The target was the polymerase beta nucleotidyltransferase domain-containing protein from a Spirochaetota bacterium, and the binder was an 82-residue minibinder.

Target sequence: MSVDFGVDMKKVREFLKGKTEKRRLLLDERYERACRDFESIAGRVADELNPVRIYQWGSLLDRRRFSEISDIDIAVEGLNGPEEYFRTVGIAMDISSLPVDVVEMEKIPSDIADRIRKKGRIVYERKDQ

Starting binder sequence: MRLSELMLEFLKEILKAGPDDSKIKKLFRRFIRILRSRGYSAKSIIRVVRIVIRYALRVNPEIDPDELERILKEAEKLVKSQ

Here is the predicted structure of the unmutated complex.
Amino acid sequence: MSVDFGVDMKKVREFLKGKTEKRRLLLDERYERACRDFESIAGRVADELNPVRIYQWGSLLDRRRFSEISDIDIAVEGLNGPEEYFRTVGIAMDISSLPVDVVEMEKIPSDIADRIRKKGRIVYERKDQ
Amino acid sequence: MRLSELMLEFLKEILKAGPDDSKIKKLFRRFIRILRSRGYSAKSIIRVVRIVIRYALRVNPEIDPDELERILKEAEKLVKSQ
């Protein structure tokens, strides 16, 4: 027991429990906002650019993996040149104040792309390609 | 002007400047000022700058990646100090 502090350990535990509960609620709110923002971004990218596919991947797939520093991870297949990639980034930044990471399936390492195809979720797929 | 158009214009200017570090540094400072004037956060500005740098390196491998990393660190300081 520290000589510096006549600390009531019950009060300390109750204070920390309160902080933990508040953090969990804020994380839940952030997750729900990130999910809504992802859906809005994917919808506008699909409508405006009609890429081959849009994938959801990363920590957004599982609430338990989503943290205060997590990005909204978006993978896109079939963007035509830097104009469409930068347009996708612009759409994401217009819709969300959360950090958004846009990757092009054709331009990332093949092992990462394979991981996204296997574990990610297709949210948009162009018909009659 | 859309953000995507600003990014594309900036990329073209970087590629035109080539390996001239002084011009590239000037271009980044101007780009950062424009993004700040539009209300983008420090975090967003850094992400946008990093995206354009990565694209520029892919298109023109003669640009020194160590110099661009130094510019990124300087950009982080400038955005956070203002």
């Amino acid at each position: 027991m520290s000589v510096d502090f006549g600390v009531d350990m019950k009060k300390v535990r109750e204070f920390l429990k309160g902080k933990t509960e508040k953090r969990r609620l804020l994380l839940d709110e952030r997750y729900e906002r990130a999910c809504r923002d992802f859906e809005s971004i994917a919808g506008r990218v699909a409508d405006e650019l009609n890429p081959v596919r849009i994938y959801q991947w990363g920590s957004l797939l599982d609430r338990r993996r989503f943290s205060e520093i997590s990005d909204i991870d978006i993978a896109v297949e079939g963007l035509n040149g830097p104009e469409e990639y930068f347009r996708t980034v612009g759409i994401a930044m217009d819709i969300s104040s959360l950090p958004v990471d846009v990757v092009e399936m054709e331009k990332i390492p093949s092992d990462i792309a394979d991981r996204i195809r296997k574990k990610g979720r297709i949210v948009y797929e162009r018909k009659d390609q | 002007m859309r953000l995507s158009e600003l990014m594309l214009e900036f990329l073209k200017e970087i590629l035109k400047a080539g390996p001239d570090d002084s011009k590239i540094k000037k271009l980044f400072r101007r780009f950062i000022r424009i993004l700040r004037s539009r209300g983008y956060s420090a975090k967003s500005i850094i992400r946008v700058v990093r995206i354009v740098i990565r694209y520029a390196l892919r298109v023109n491998p003669e640009i020194d990646p160590d110099e661009l990393e130094r510019i990124l660190k300087e950009a982080e300081k400038l955005v956070k100090s203002q």

The site centered on the target helix running from Pro82 to Asp94. There Pro82, Tyr85, Phe86, Val89 and Met93 offered a hydrophobic surface, bordered by charged Glu83, Arg87 and Asp94 and, beyond the helix, Glu104 and Lys107. The binder faced it with helices 1 and 3. All structures and outcomes here come from computation, with no affinity measured. Each step mutated the best binder so far, called the parent, and was compared with it.

## Step 1

Ile51Trp + Tyr55Met was strongly disfavored by the calculation. In the parent's helix 3, Ile51 had rested on target Phe86 and Val89, while Tyr55 covered target Pro82, Tyr85 and Phe86 and hydrogen-bonded to Lys107. The variant had no reliable pose, perhaps because of crowding by tryptophan or loss of the tyrosine ring.

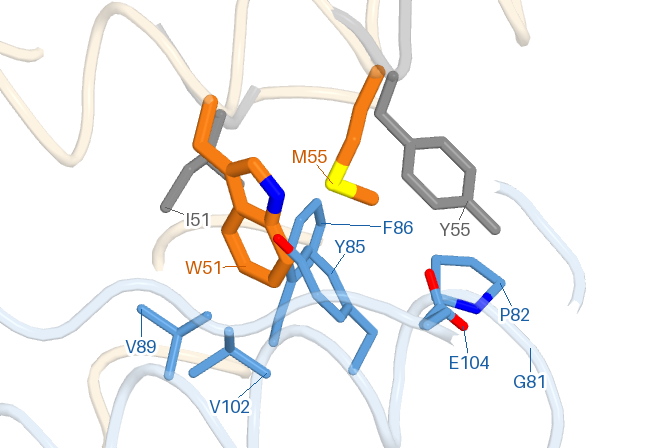
Ile51Trp and Tyr55Met laid onto the parent's pose near target Tyr85, Phe86 and Val89, with old side chains gray, new ones orange and target residues blue. The close-ups each come from a single predicted structure, whose polar contacts are dashed; the text counts only contacts that most of the models share.

## Step 2

The calculation strongly disfavored Met7Phe + Arg58Tyr. Binder Met7, in helix 1, had lain against target Phe86 and Val89, and binder Arg58 beside target Lys107. Although a like-charge pairing was removed, no dependable complex emerged. A rigid ring may fit poorly where flexible methionine sat.

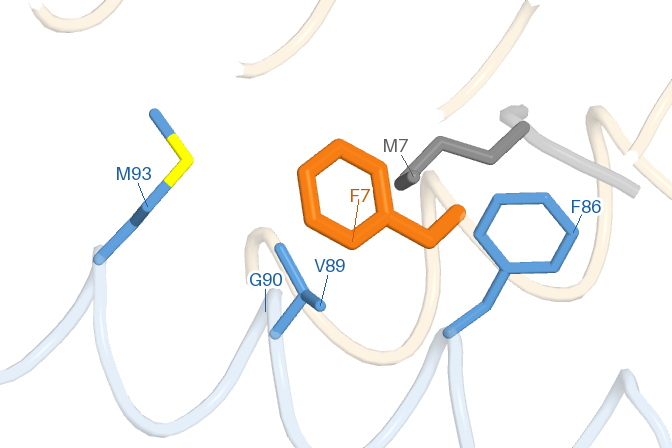
Met7Phe with target Phe86, Val89, Gly90 and Met93.

## Step 3

Leu8Thr + Tyr40Phe + Ile51Val was favored and became the parent. Binder residue 8 gave up target Pro82 and Phe86 but kept Glu83, a neighbor that may suit polar threonine. Binder loop residue 40 let go of target Met93, while the smaller Val51 still reached target Phe86 and Val89. With contacts mostly lost, the gain had no clear explanation.

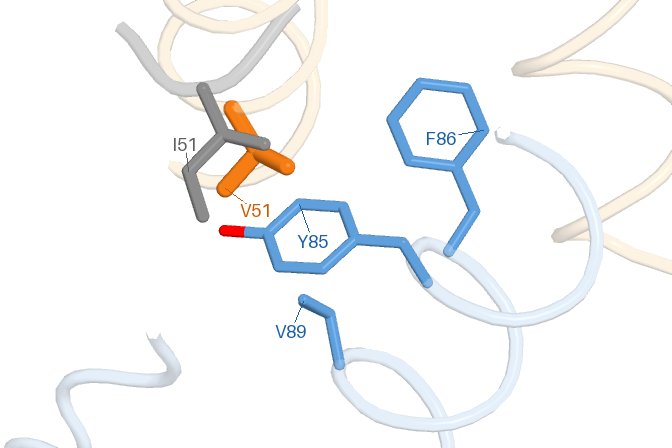
Ile51Val with target Tyr85, Phe86 and Val89.

## Step 4

Phe40Arg + Tyr55Lys was heavily disfavored, and the binder could not be placed with confidence. Its Phe40 had made no stable contact, whereas its Tyr55 had covered target Pro82, Tyr85 and Phe86. Losing that ring was a plausible cause, though the mutations were not separated.

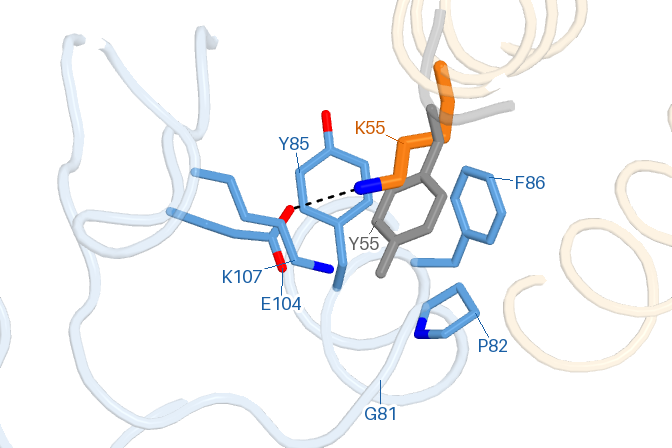
Tyr55Lys with target Pro82, Tyr85, Phe86, Glu104 and Lys107.

## Step 5

Leu11His + Tyr55Phe + Arg58Met was strongly disfavored by the calculation, again leaving the pose uncertain. Binder Leu11 had packed against target Pro82 and Phe86, a greasy spot for polar histidine. Phenylalanine at binder position 55 lacked the hydroxyl that could bond to target Lys107. Binder Arg58 had only grazed the target.

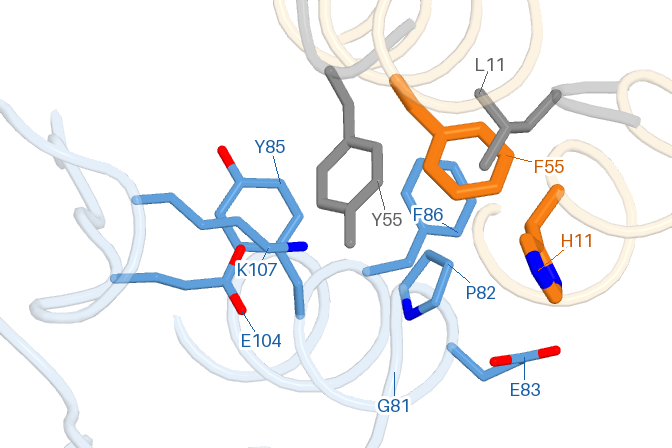
Tyr55Phe and Leu11His with target Pro82, Tyr85, Phe86 and Lys107.

## Step 6

The calculation favored Arg2Glu + Leu6Ile + Leu11Tyr + Phe40Arg, which was carried forward. Near the binder's N-terminus, Glu2 turned a like-charge encounter with target Arg87 into a salt bridge. Binder Tyr11 kept leucine's contacts with target Pro82 and Phe86, while Ile6 and Arg40 had no lasting partner. Binder Lys12 also paired with target Glu83, and binder Arg47 bonded to the backbone of target Ser96. Better charge matching may have helped, but no mutation was isolated.

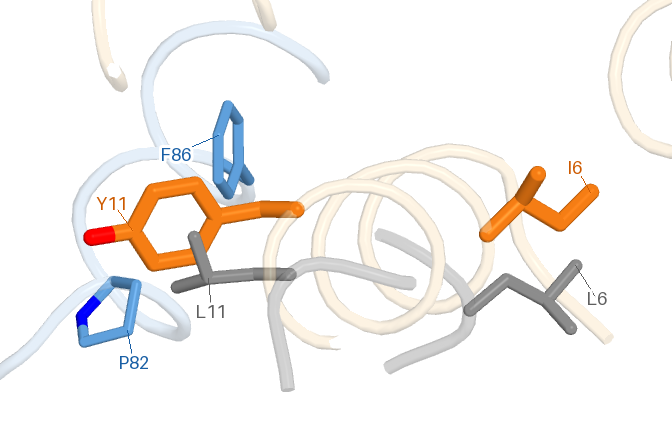
Leu11Tyr and Leu6Ile with target Pro82 and Phe86.

## Step 7

Tyr11Val + Val51Met + Tyr55Leu + Arg58Met was strongly disfavored and gave no trustworthy pose. It removed both binder tyrosines from target Pro82 and Phe86 and lengthened the side chain facing target Val89 and Met93. It also eliminated binder Arg58, which in this parent bonded to target Asp101 and the Val102 backbone. Any of these changes could have contributed.

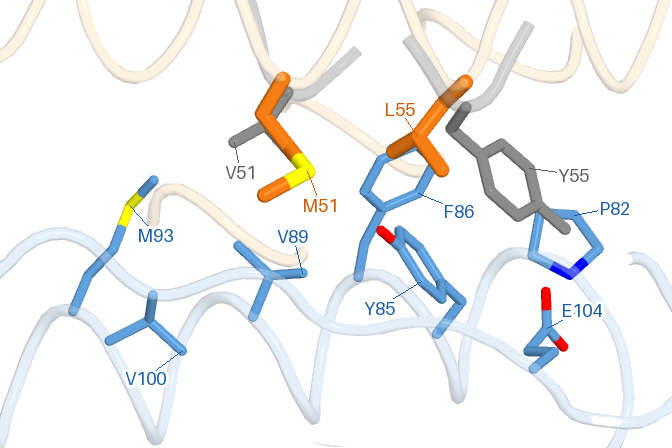
Tyr55Leu and Val51Met laid onto the parent's pose near target Pro82, Tyr85, Phe86, Val89 and Met93.

## Step 8

Ser4Gly + Tyr55Lys was neither favored nor disfavored, so the parent stayed. Binder Lys55 lay along target Tyr85 and Phe86 and formed a salt bridge with Glu104, though close to the like charge of Lys107. Binder Gly4 only brushed target Arg87, where serine had packed, and binder Leu3 gained target Gly90 and Met93. Lysine at 55 could thus be accommodated, at least alongside Gly4.

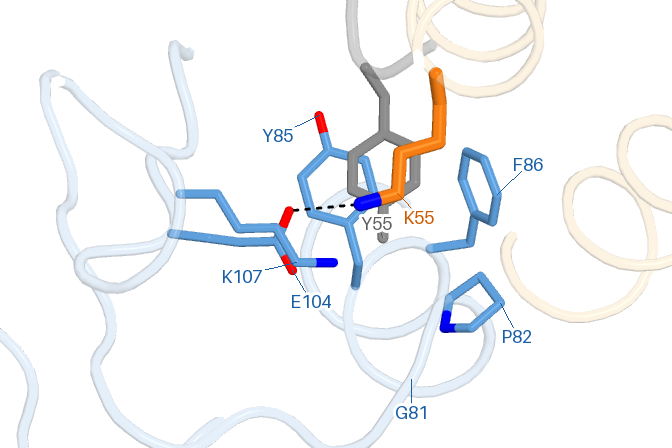
Tyr55Lys with target Tyr85, Phe86, Glu104 and Lys107.

## Step 9

Ser4Gln + Met7Val + Val51Tyr + Tyr55Val was strongly disfavored by the calculation. Binder Gln4 added target Phe86, and binder Tyr51 hydrogen-bonded to target Tyr85 and the Val102 backbone. However, the binder's short Val7 missed target Val89, and its Val55 missed Pro82 and Phe86. The new bonds apparently did not offset the thinner hydrophobic packing.

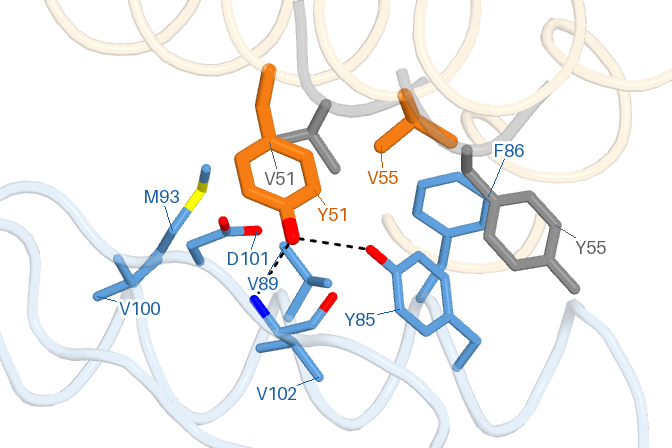
Val51Tyr and Tyr55Val with target Tyr85, Phe86, Val89 and Val102.

## Step 10

The calculation strongly disfavored Tyr11Trp + Arg47Met + Arg58Met. Binder Trp11 kept its partners and added target Glu83, but the pose shifted. Methionine could not reproduce the bonds from binder Arg47 to the target backbone at Ser96 and Leu98, or from binder Arg58 to target Asp101 and Val102. Met47 merely leaned on target Asp101, and Met58 lost contact, suggesting that the arginines had helped position helix 3.

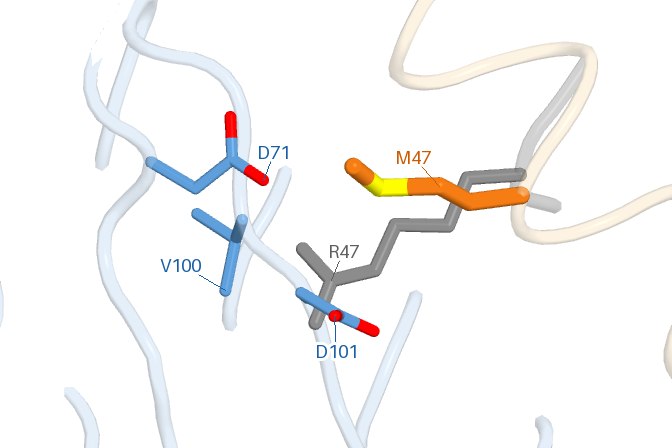
Arg47Met near target Asp71, Val100 and Asp101, with the parent laid onto the new pose.

## Step 11

Tyr11Met + Val48Ile was disfavored by a wide margin. Binder Met11 still met target Pro82 and Phe86, and binder Ile48 still met target Met93, so the local contacts did not explain it. Elsewhere, the salt bridges to target Arg87 and Glu83 disappeared, while binder Arg40 gained one to target Asp94.

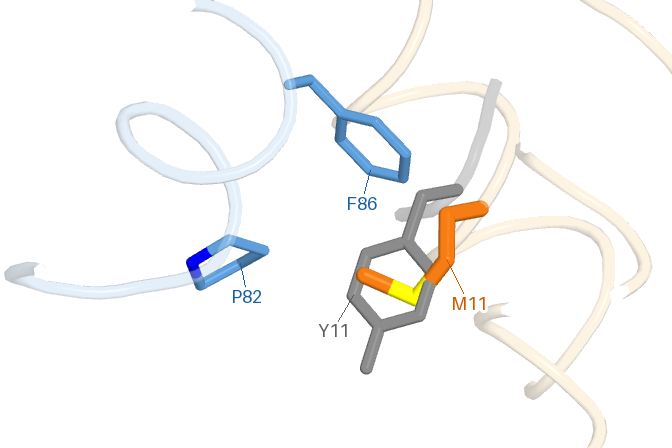
Tyr11Met with target Pro82 and Phe86.

## Step 12

Glu2Ile + Met7Phe + Tyr11Phe + Arg58Ile was strongly disfavored. Binder Phe7 extended its reach to target Gly90 and Met93, and Phe11 to target Glu83. The pose moved, however, and the polar bonds of binder residues 2, 47 and 58 were lost. As in step 2, a ring at 7 coincided with removal of Arg58, so their effects could not be told apart.

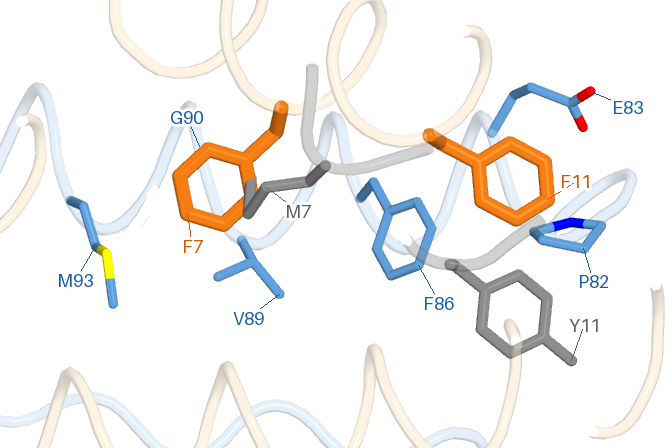
Met7Phe and Tyr11Phe with target Pro82, Phe86, Val89 and Met93.

## Step 13

Ser4Gly + Met7Leu was favored by the calculation and became the parent. Binder Leu7 preserved methionine's packing on target Phe86 and Val89. As in step 8, Gly4 was accompanied by binder Leu3 settling on target Gly90 and Met93, suggesting that removing the side chain let helix 1 sit closer. Binder Arg40 now engaged target Met93 and Asp94, while the Glu2 salt bridge to target Arg87 was lost and evidently dispensable.

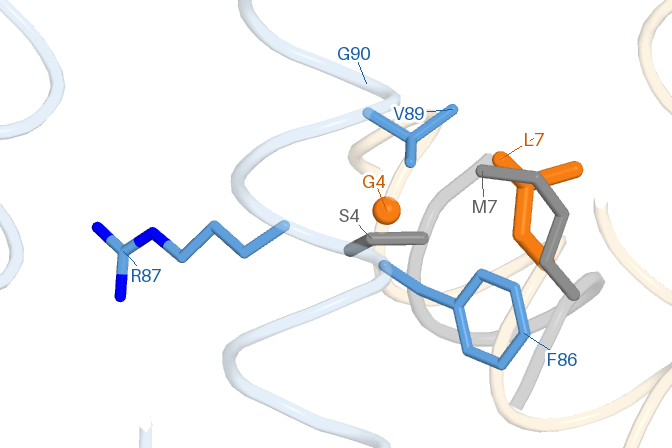
Met7Leu and Ser4Gly with target Phe86, Arg87, Val89 and Gly90.

## Step 14

The calculation disfavored Leu3Ile + Thr8Val + Arg40Phe + Tyr55Arg. Binder Val8 kept target Glu83, but binder Ile3 lost target Met93, and Phe40 made none of arginine's contacts. Binder Arg55 paired with target Glu104 while leaving Pro82 and Phe86. Reduced coverage at both ends of the target helix probably outweighed that salt bridge.

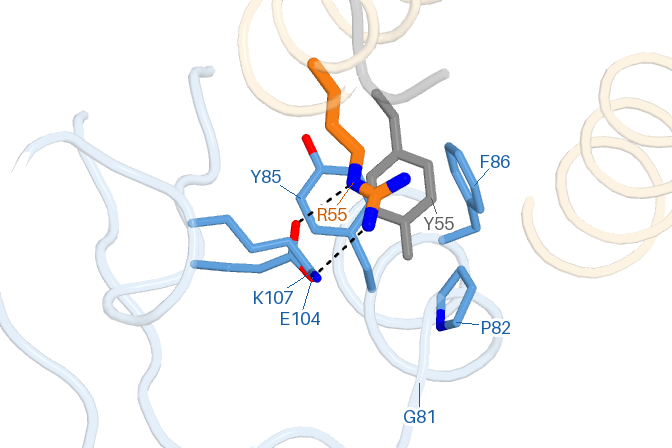
Tyr55Arg with target Pro82, Tyr85, Phe86 and Glu104.

## Step 15

Thr8Leu + Lys12Glu + Arg40Lys was essentially neutral in the calculation and was not kept. Binder Leu8 regained target Pro82 and Phe86, while Glu12 lost the salt bridge to target Glu83. Binder Lys40 retained packing and a backbone bond with target Met93, but not the pairing with Asp94. Either added packing balanced these losses or the salt bridges mattered little.

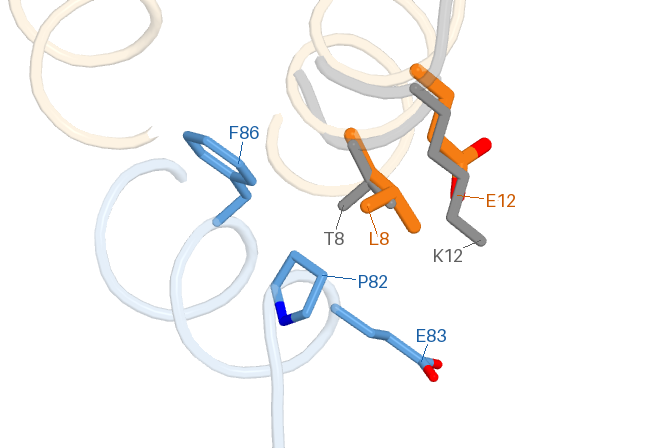
Thr8Leu and Lys12Glu with target Pro82, Glu83 and Phe86.

## Step 16

Leu3Phe + Tyr11Phe + Arg58Asp was strongly disfavored. Binder Phe3 added contact with target Asp94, and Phe11 kept target Pro82 and Phe86. Binder Asp58 lost the hydrogen bond that arginine made to target Tyr85 in this parent, and an acid may be unwelcome near target Asp101 and Glu104. Binder Val51 also left target Val89.

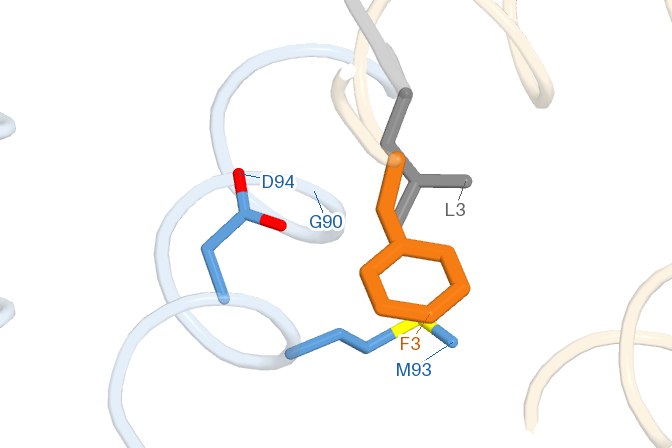
Leu3Phe with target Gly90, Met93 and Asp94.

## Step 17

Tyr55Lys + Arg58Gln was disfavored by the calculation. Binder Lys55 gave up target Pro82 and again sat between Glu104 and Lys107, while binder Gln58 failed to hold target Tyr85. Since Lys55 had been tolerated with Gly4 in step 8, losing Arg58 may have contributed, although the backgrounds differed.

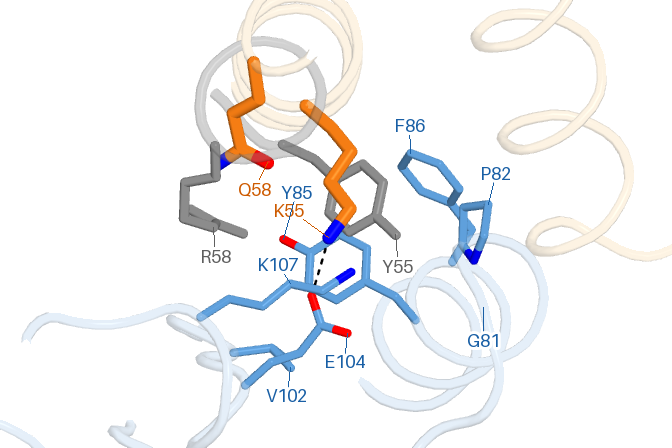
Tyr55Lys and Arg58Gln with target Tyr85, Phe86, Glu104 and Lys107.

## Step 18

The calculation showed no preference for Val48Ala + Val51Leu, and the parent was retained. Binder Ala48 still touched target Met93. Binder Leu51 traded valine's packing on target Tyr85 and Val89 for glancing contacts over a wider area. New bonds from binder Arg47, Arg54 and Arg58 to target Ser97, Asp101 and Val102 may have compensated.

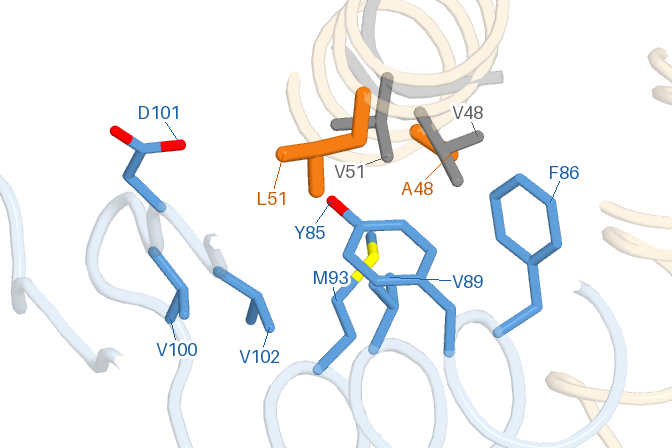
Val51Leu and Val48Ala with target Tyr85, Val89 and Met93.

## Step 19

Glu2Tyr + Leu3Tyr + Thr8Ile + Tyr55Asp was strongly disfavored. The binder's new tyrosines reached target Asp94, and its Ile8 stayed on target Glu83. Binder Asp55 hydrogen-bonded to target Tyr85 but lost Pro82, placing a negative charge against a hydrophobic surface, which was probably costly. The pose shifted, and binder Val51 separated from target Val89.

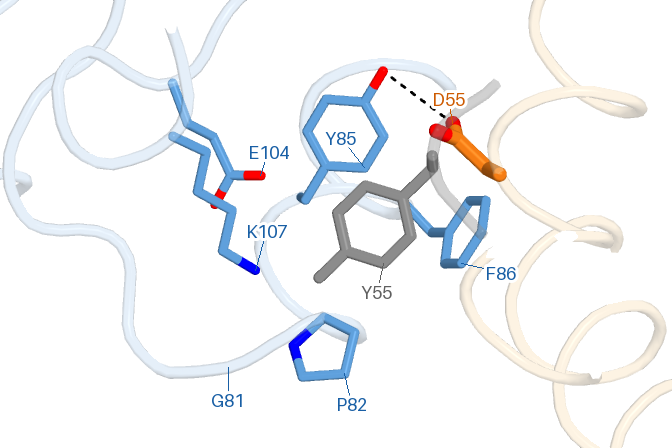
Tyr55Asp with target Pro82, Tyr85, Phe86 and Glu104.

## The final design

The best design was that of step 13, which accumulated the mutations of steps 3, 6 and 13. The calculation strongly favored it over the start and modelled its interface with confidence.

Final binder sequence: MELGEILTEFYKEILKAGPDDSKIKKLFRRFIRILRSRGRSAKSIIRVVRVVIRYALRVNPEIDPDELERILKEAEKLVKSQ

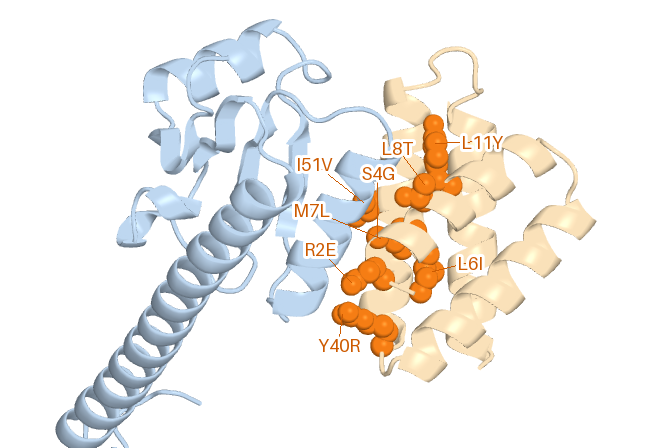
The final complex, with the target pale blue, the binder pale orange and side chains that differ from the start as orange spheres.

## What the target wants

The predictions favored continuous hydrophobic coverage of the target helix. Binder Tyr11 and Tyr55 covered target Pro82 and Phe86, with Tyr55 also on Tyr85. Moderately sized aliphatic residues did the rest: binder Leu7, Val51 and Val52 around target Phe86 and Val89, and binder Leu3 and Val48 on target Met93. Glycine at binder position 4 appeared to permit a close approach.

Around this core, the predictions favored a basic residue at binder position 40, near target Met93 and Asp94, and arginines at 47 and 58. The individual salt bridges to target Glu83, Arg87 and Asp94 seemed expendable.

The changes to avoid, by these predictions, were aromatic rings at binder positions 3, 7 and 51, short or acidic residues at 55, and replacement of Tyr11 or Arg58. No substitution of Tyr55 was favored, though lysine was once tolerated. Because mutations always came in groups, these preferences remain inferences.